# Flagellar protein FliT from Bacillaceae: replacements in a minibinder

Target, possibly one domain of the full protein: MNRLLPIYQLTESMKLLLLQDITLNNREEIIRLFHEKMEERGKLLEAMVPPYTEEEDELGRIVVQMNQEIEKKMNRLFMDLKNEMKQVQQQKKSTTSYSNPYKNVQGLDGMFLDQKK

Starting binder, the first template: MKKESFMVPLLAQEVRQLILLIKIFPSSDEEDNDEKIEEAKKQLKKQIARLIELEEEVRKEEEKE

All structures and binding effects described here are computer predictions, not laboratory measurements.

## Helix 1 and its neighbor, helix 2

Q: What happens when three helix 1 residues change together, as R16Y + Q17P + F25M? In the template, binder R16 forms a salt bridge with target E71. Q17 packs against target M38, E71 and M74 and hydrogen-bonds to R41 and N67, while F25 packs on I31 and H35.

A: The candidate is predicted to be very harmful, and the template stays. The model no longer places any of the three new side chains reliably, so there are no new contacts to compare. Proline tends to disrupt the middle of a helix, which may contribute, but the three replacements are not separated.

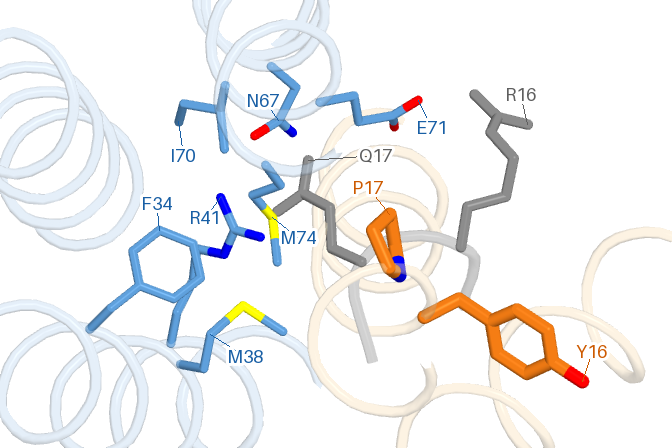
Close-up of Q17P and R16Y laid onto the earlier design's pose, with old side chains gray, new ones orange, and target F34, M38, R41, N67, I70, E71 and M74 blue. These views use one predicted model apiece and draw its polar contacts as dashes; the text goes by what most predictions agree on, which may be fewer bonds.

Q: Does the shape of an aliphatic side chain matter at helix 1 position 10? The replacement is L10I, where binder L10 packs on target L45 and V64.

A: It is computed to be neutral, so the template is kept. I10 still packs on L45 and V64 and also reaches G60 and V63. Leucine and isoleucine are equally greasy and alike in size, which probably explains the small effect.

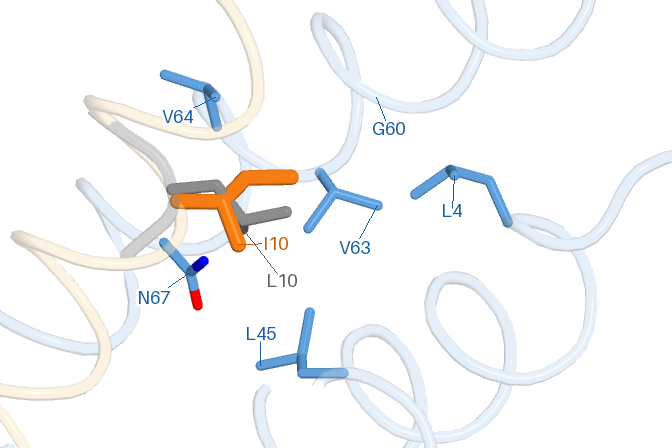
Close-up of L10I with target L4, L45, G60, V63, V64 and N67.

Q: Can a positive charge on helix 2 find a partner? Q43R replaces a binder glutamine that has no lasting contact with the target.

A: The candidate ranks level with the template, which does not change. R43 does form a salt bridge with target E46, as opposite charges can, yet no gain is predicted. The contacts do not show why.

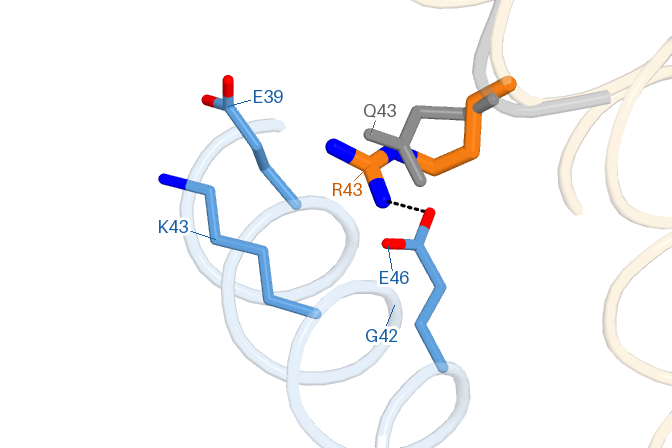
Close-up of Q43R with target E39, G42, K43 and E46.

Q: What if the amide at helix 1 position 13 becomes an acid? In Q13E, the outgoing binder Q13 hydrogen-bonds to target N67 and to the backbone of V64, and packs on V64, N67 and E71.

A: This is predicted to be harmless, with no improvement, and the template stands. E13 keeps its hydrogen bond to N67 and its packing on V64 and N67, but loses the backbone bond and the contact with E71. Binder Q17 also stops packing on E71. The surviving polar contact with N67 may be why so little changes.

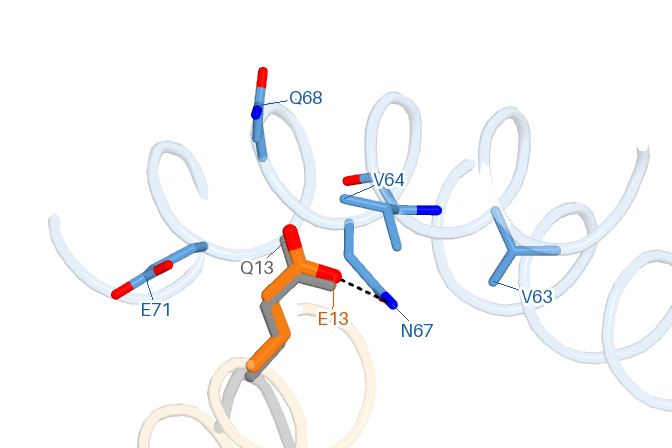
Close-up of Q13E with target V63, V64, N67, Q68 and E71.

Q: Is the salt bridge at helix 1 position 14 worth keeping? E14S removes a binder glutamate that pairs with target R41 and packs on L45.

A: The replacement is computed to be favorable and becomes part of the new template. S14 only grazes target M38, R41 and L45. Elsewhere, binder Q43 gains a hydrogen bond to the backbone of target E39, while L10 loses its packing on V64. The listed contacts do not account for the gain, since a charge pair is given up.

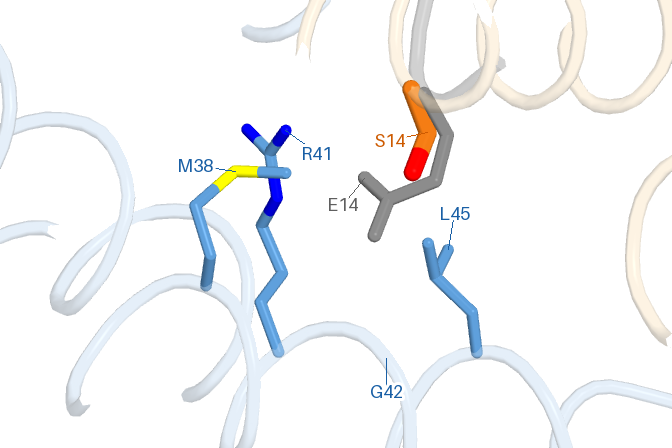
Close-up of E14S with target M38, R41, G42 and L45.

## The helix 1 core and its surroundings

Q: How does the template respond to Q13N + L21N on helix 1 and Q47M on helix 2? Binder Q13 bonds to target N67 and the V64 backbone and packs on both residues. L21 packs on H35 and M38, and Q47 lightly touches G42 and L45.

A: The candidate ranks far worse and is dropped. The binder shifts on the target. N13 keeps only packing on N67, and N21 hydrogen-bonds to H35 while still packing on M38. M47 packs more fully on G42 and L45. A polar side chain at position 21 may suit the greasy M38 poorly, though the loss cannot be assigned to any one replacement.

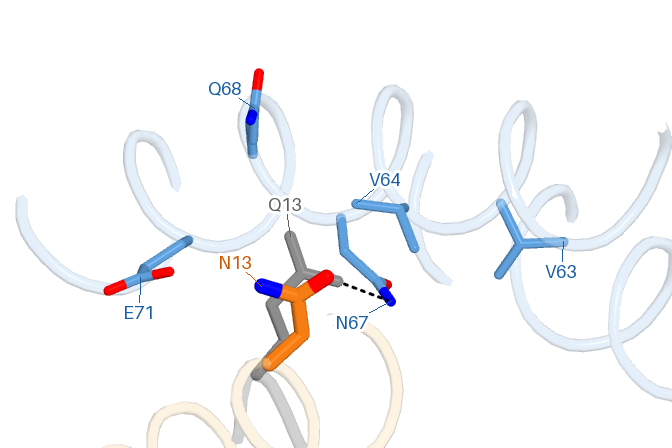
Close-up of Q13N with target V63, V64, N67, Q68 and E71.

Q: What do Q17N + I24Q do to helix 1? Binder Q17 packs on target M38, E71 and M74 and hydrogen-bonds to R41 and N67. I24 sits among I31, M74, L77, F78 and L81.

A: A loss is predicted, so the template remains. N17 keeps M38, M74 and the bond to N67, but loses R41 and E71. Q24 retains only I31 and F78. Nearby, Q13 loses its bond to N67, L20 its packing on N75, and K23 its packing on F78. The shorter amide at 17 and the polar one at 24 both plausibly weaken the fit, but their shares are unknown.

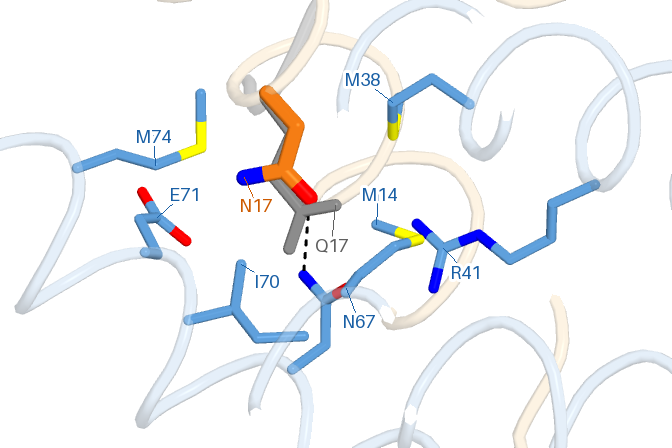
Close-up of Q17N with target M14, M38, R41, N67, I70, E71 and M74.

Q: Can P9K + R16Y on helix 1 and A40R on helix 2 be accommodated together? Binder P9 packs on target V64, R16 forms its salt bridge with E71, and A40 brushes H35.

A: The candidate is predicted to bind much more weakly, and the template is unchanged. The binder takes a different pose in which K9 and Y16 have no lasting target contact and R40 only skims Q68 and E71. Tyrosine cannot supply arginine's positive charge to E71, a likely handicap, but the replacements came as a set.

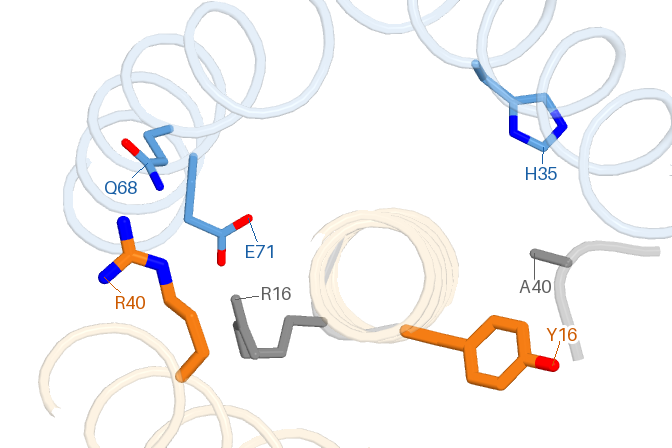
Close-up of R16Y and A40R with target H35, Q68 and E71.

Q: Does L10I behave differently now that S14 is its neighbor? In this template, binder L10 packs on target L45 and V63.

A: Again the effect is computed to be neutral, and L10 stays. I10 packs on L45, G60, V63 and V64, while the pose shifts and binder R50 loses a hydrogen bond to the backbone of L45. As before, one aliphatic residue probably stands in for another.

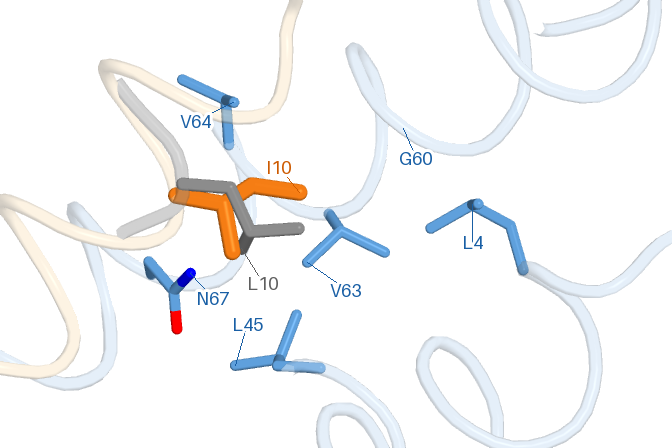
Close-up of L10I in the later template with target L4, L45, G60, V63, V64 and N67.

## The connecting loop and helix 2

Q: What if two charged residues become greasy, E30M in the loop and K36L on helix 2? Binder E30 has no lasting target contact, while K36 packs on target H35.

A: The pair is predicted to be helpful, and both replacements enter the template. M30 packs on target E28, I31 and R32, while L36 only grazes R32 and H35. Binder S28 now packs on L81, and D32 forms a salt bridge with R32 despite lying near the like-charged E28. I24 loses L77. Methionine's greasy side chain near I31 may help, but the pair was not split.

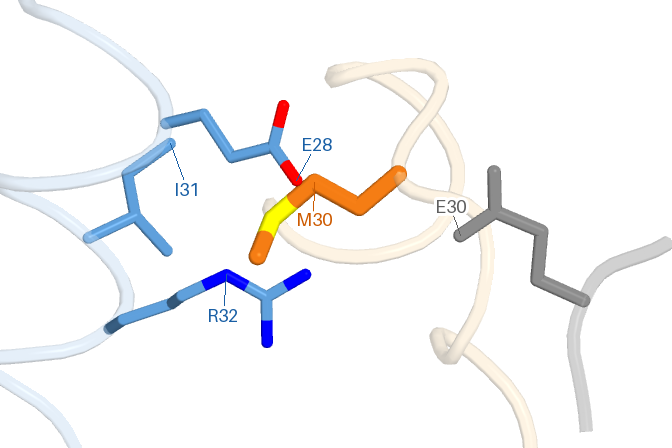
Close-up of E30M, with the old binder laid onto the new pose, and target E28, I31 and R32.

Q: Can a small polar residue do more than alanine at helix 2 position 40? A40T starts from a binder alanine that merely brushes target H35.

A: It ranks better and is carried forward. T40 hydrogen-bonds to H35, and so does the neighboring binder E39. A hydroxyl group offers polar chemistry that alanine lacks, which fits the predicted gain.

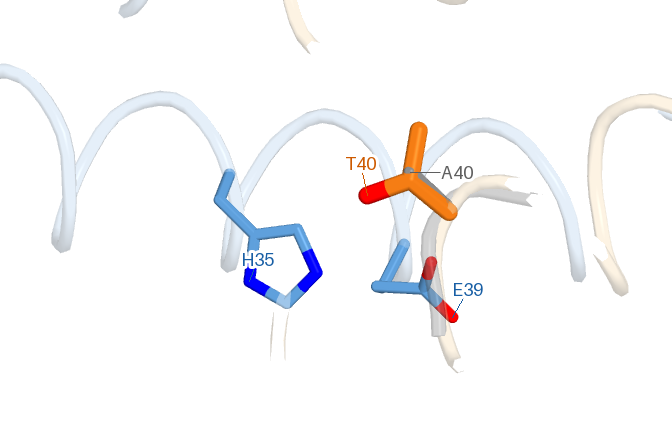
Close-up of A40T with target H35 and E39.

Q: Does reversing a charge matter at helix 2 position 38? In E38K, the old binder glutamate has no lasting contact with the target.

A: The change is predicted to be harmless but no better, so E38 remains. K38 also finds no lasting contact. A side chain away from the interface would be expected to have little influence.

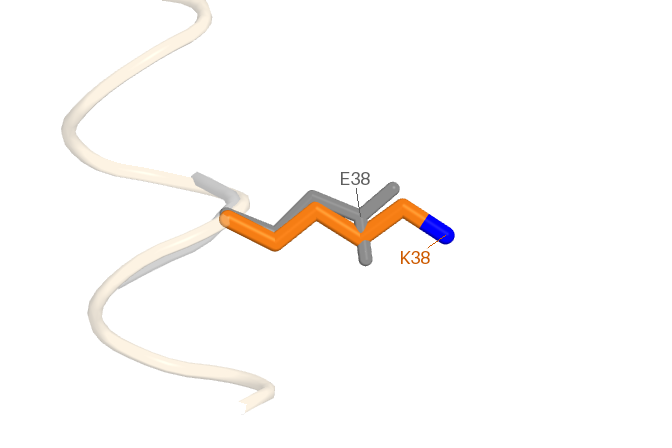
Close-up of E38K, where no target residue is close enough to be drawn.

Q: Is arginine needed at helix 2 position 50? R50H removes a binder side chain that hydrogen-bonds to the backbone of target M48.

A: No clear difference is computed, and R50 is retained. H50 just touches L45 and M48. Binder F6 gains packing on E56, P9 loses its packing on V64, and D32 moves away from E28. The small gains and losses may offset one another.

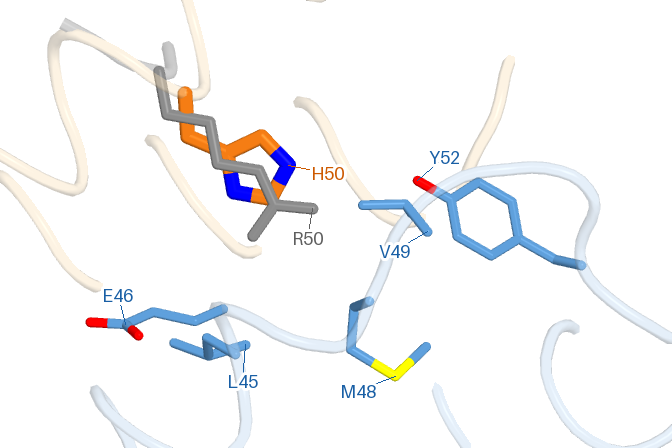
Close-up of R50H with target L45, E46, M48, V49 and Y52.

Q: What does the negative charge at loop position 32 contribute? Before D32N, binder D32 forms a salt bridge with target R32 but also lies near the like-charged E28.

A: The candidate ranks about equal, leaving the template as it is. N32 has no lasting target contact. Losing attraction to R32 and repulsion from E28 together could explain the balance.

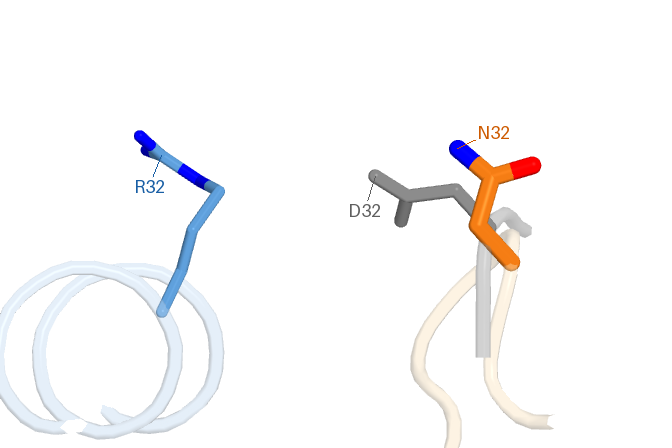
Close-up of D32N with target R32.

## Across both helices

Q: How do P9E + I24Q affect helix 1? Binder P9 packs on target V64, and I24 packs on I31 and F78.

A: The combination is computed to be strongly unfavorable and is not kept. E9 and Q24 touch the same target residues as before, but binder L21 loses its packing on M38 and M74. F6 gains E56, and D32 moves away from E28. A polar glutamine beside I31 and F78 is a plausible burden, though P9E may share the blame.

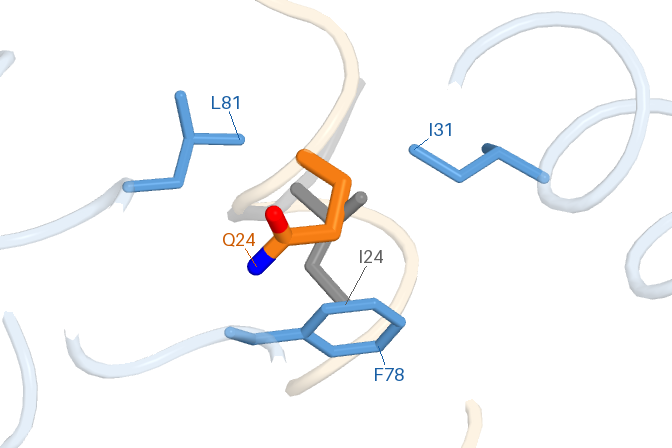
Close-up of I24Q, with the old binder laid onto the new pose, and target I31, F78 and L81.

Q: What follows from R16V on helix 1 with L36I + K46N on helix 2? Binder R16 and K46 form salt bridges with target E71 and E46, and L36 packs on H35.

A: A large loss is predicted, and the template holds. The pose is different: V16 and N46 have no lasting contact, and I36 packs on Q68 instead of H35. Neither valine nor asparagine carries the charge needed for the lost salt bridges, a likely part of the problem, but the individual effects are unresolved.

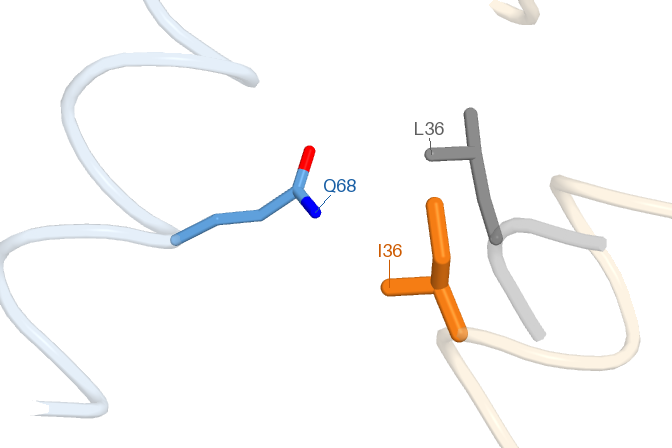
Close-up of L36I, with the old binder laid onto the new pose, and target Q68.

Q: What happens when S27A + S28A at the end of helix 1 join Q43R on helix 2? Binder S27 packs on target L81, S28 lightly touches I31 and L81, and Q43 packs on G42.

A: The trio is predicted to bind more tightly and becomes the template. A27 packs on F78 and L81, and A28 on L81. R43 packs on E39, G42 and E46 and forms salt bridges with both acids, despite nearby K43. Binder F6 gains E56, K46 packs on E46, and the backbone of E31 hydrogen-bonds to E28; P9 loses V64. Less polar alanines beside greasy residues and a positive charge beside acids both make sense, but the gain belongs to the set.

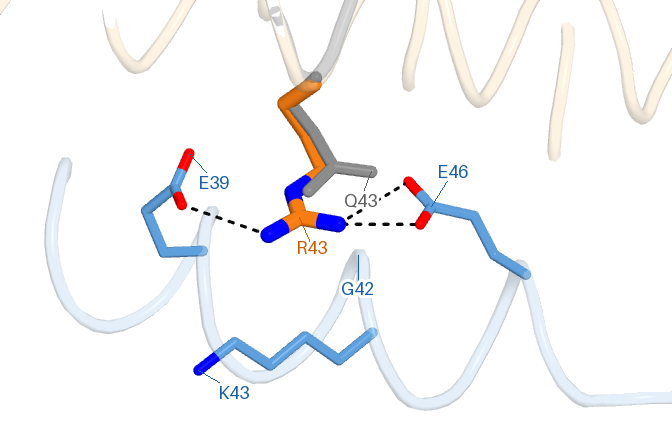
Close-up of Q43R in the later template with target E39, G42, K43 and E46.

Q: Can larger side chains replace A28 on helix 1 and L36 on helix 2? The candidate combines A28N + L36F, where binder A28 packs on target L81 and L36 on H35.

A: It ranks worse, so A28 and L36 are kept. N28 hydrogen-bonds to R27 and packs on R27, I31 and L81, while F36 packs on R32 and H35. Q17 also regains E71. Against that, A27 loses F78, R43 loses its packing on E39, and E31 loses its backbone bond to E28. Polar asparagine may be less welcome beside L81, but the contacts do not settle which replacement costs more.

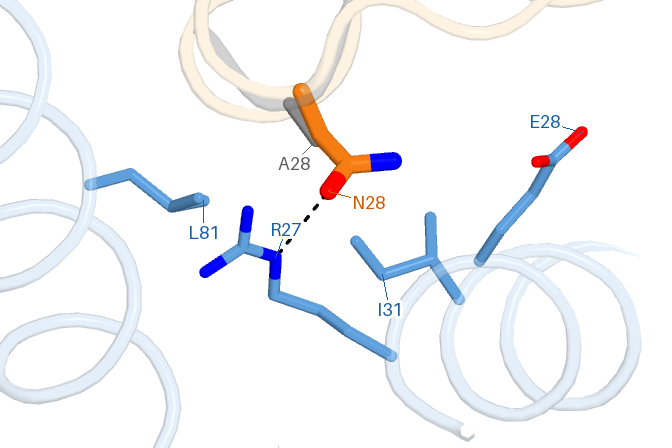
Close-up of A28N with target R27, E28, I31 and L81.

The best design overall is the template carrying E14S, E30M, K36L, A40T, S27A, S28A and Q43R. It is predicted to rank far better than the starting binder.

Final sequence: MKKESFMVPLLAQSVRQLILLIKIFPAADMEDNDELIEETKKRLKKQIARLIELEEEVRKEEEKE

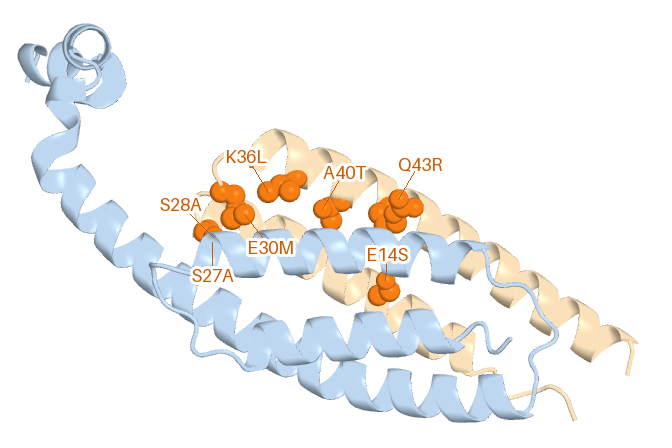
The whole final complex, with the target pale blue, the binder pale orange, and side chains that differ from the start shown as orange spheres.

## What this target wants from a binder

The predictions favor a greasy helix 1 with a few well-placed polar groups. Binder F6 and M7 cover the area around target Y52, L10 meets L45, V63 and V64, and L21, I24 and F25 line the stretch from I31 to F78. At position 10, leucine and isoleucine perform alike. Polar replacements at 21 and 24 appear only in losing combinations, so they are best avoided, though never tested alone. F6 and M7 were never varied.

Among these greasy contacts, Q13 and Q17 supply hydrogen bonds, and R16 pairs with target E71. Glutamate is tolerated at 13. Every candidate that changes 16 or 17 loses, always alongside other replacements, which makes keeping R16 and Q17 the cautious choice.

Near L81, the best design uses small alanines at 27 and 28. In the loop it places M30 by I31, and on helix 2 it sets L36 and T40 near H35. T40 has the clearest support, since it was tested alone. R43 and K46 offer positive charge to target E39 and E46, but R43 alone brought no gain in the starting template.

A salt bridge is not automatically worth having: replacing E14 with serine is predicted to help, and D32 can lose its charge without clear cost. Positions 38 and 50 also tolerate the single changes tried. The predictions therefore favor protecting the greasy core and the polar contacts of helix 1 first, then adjusting the loop and helix 2.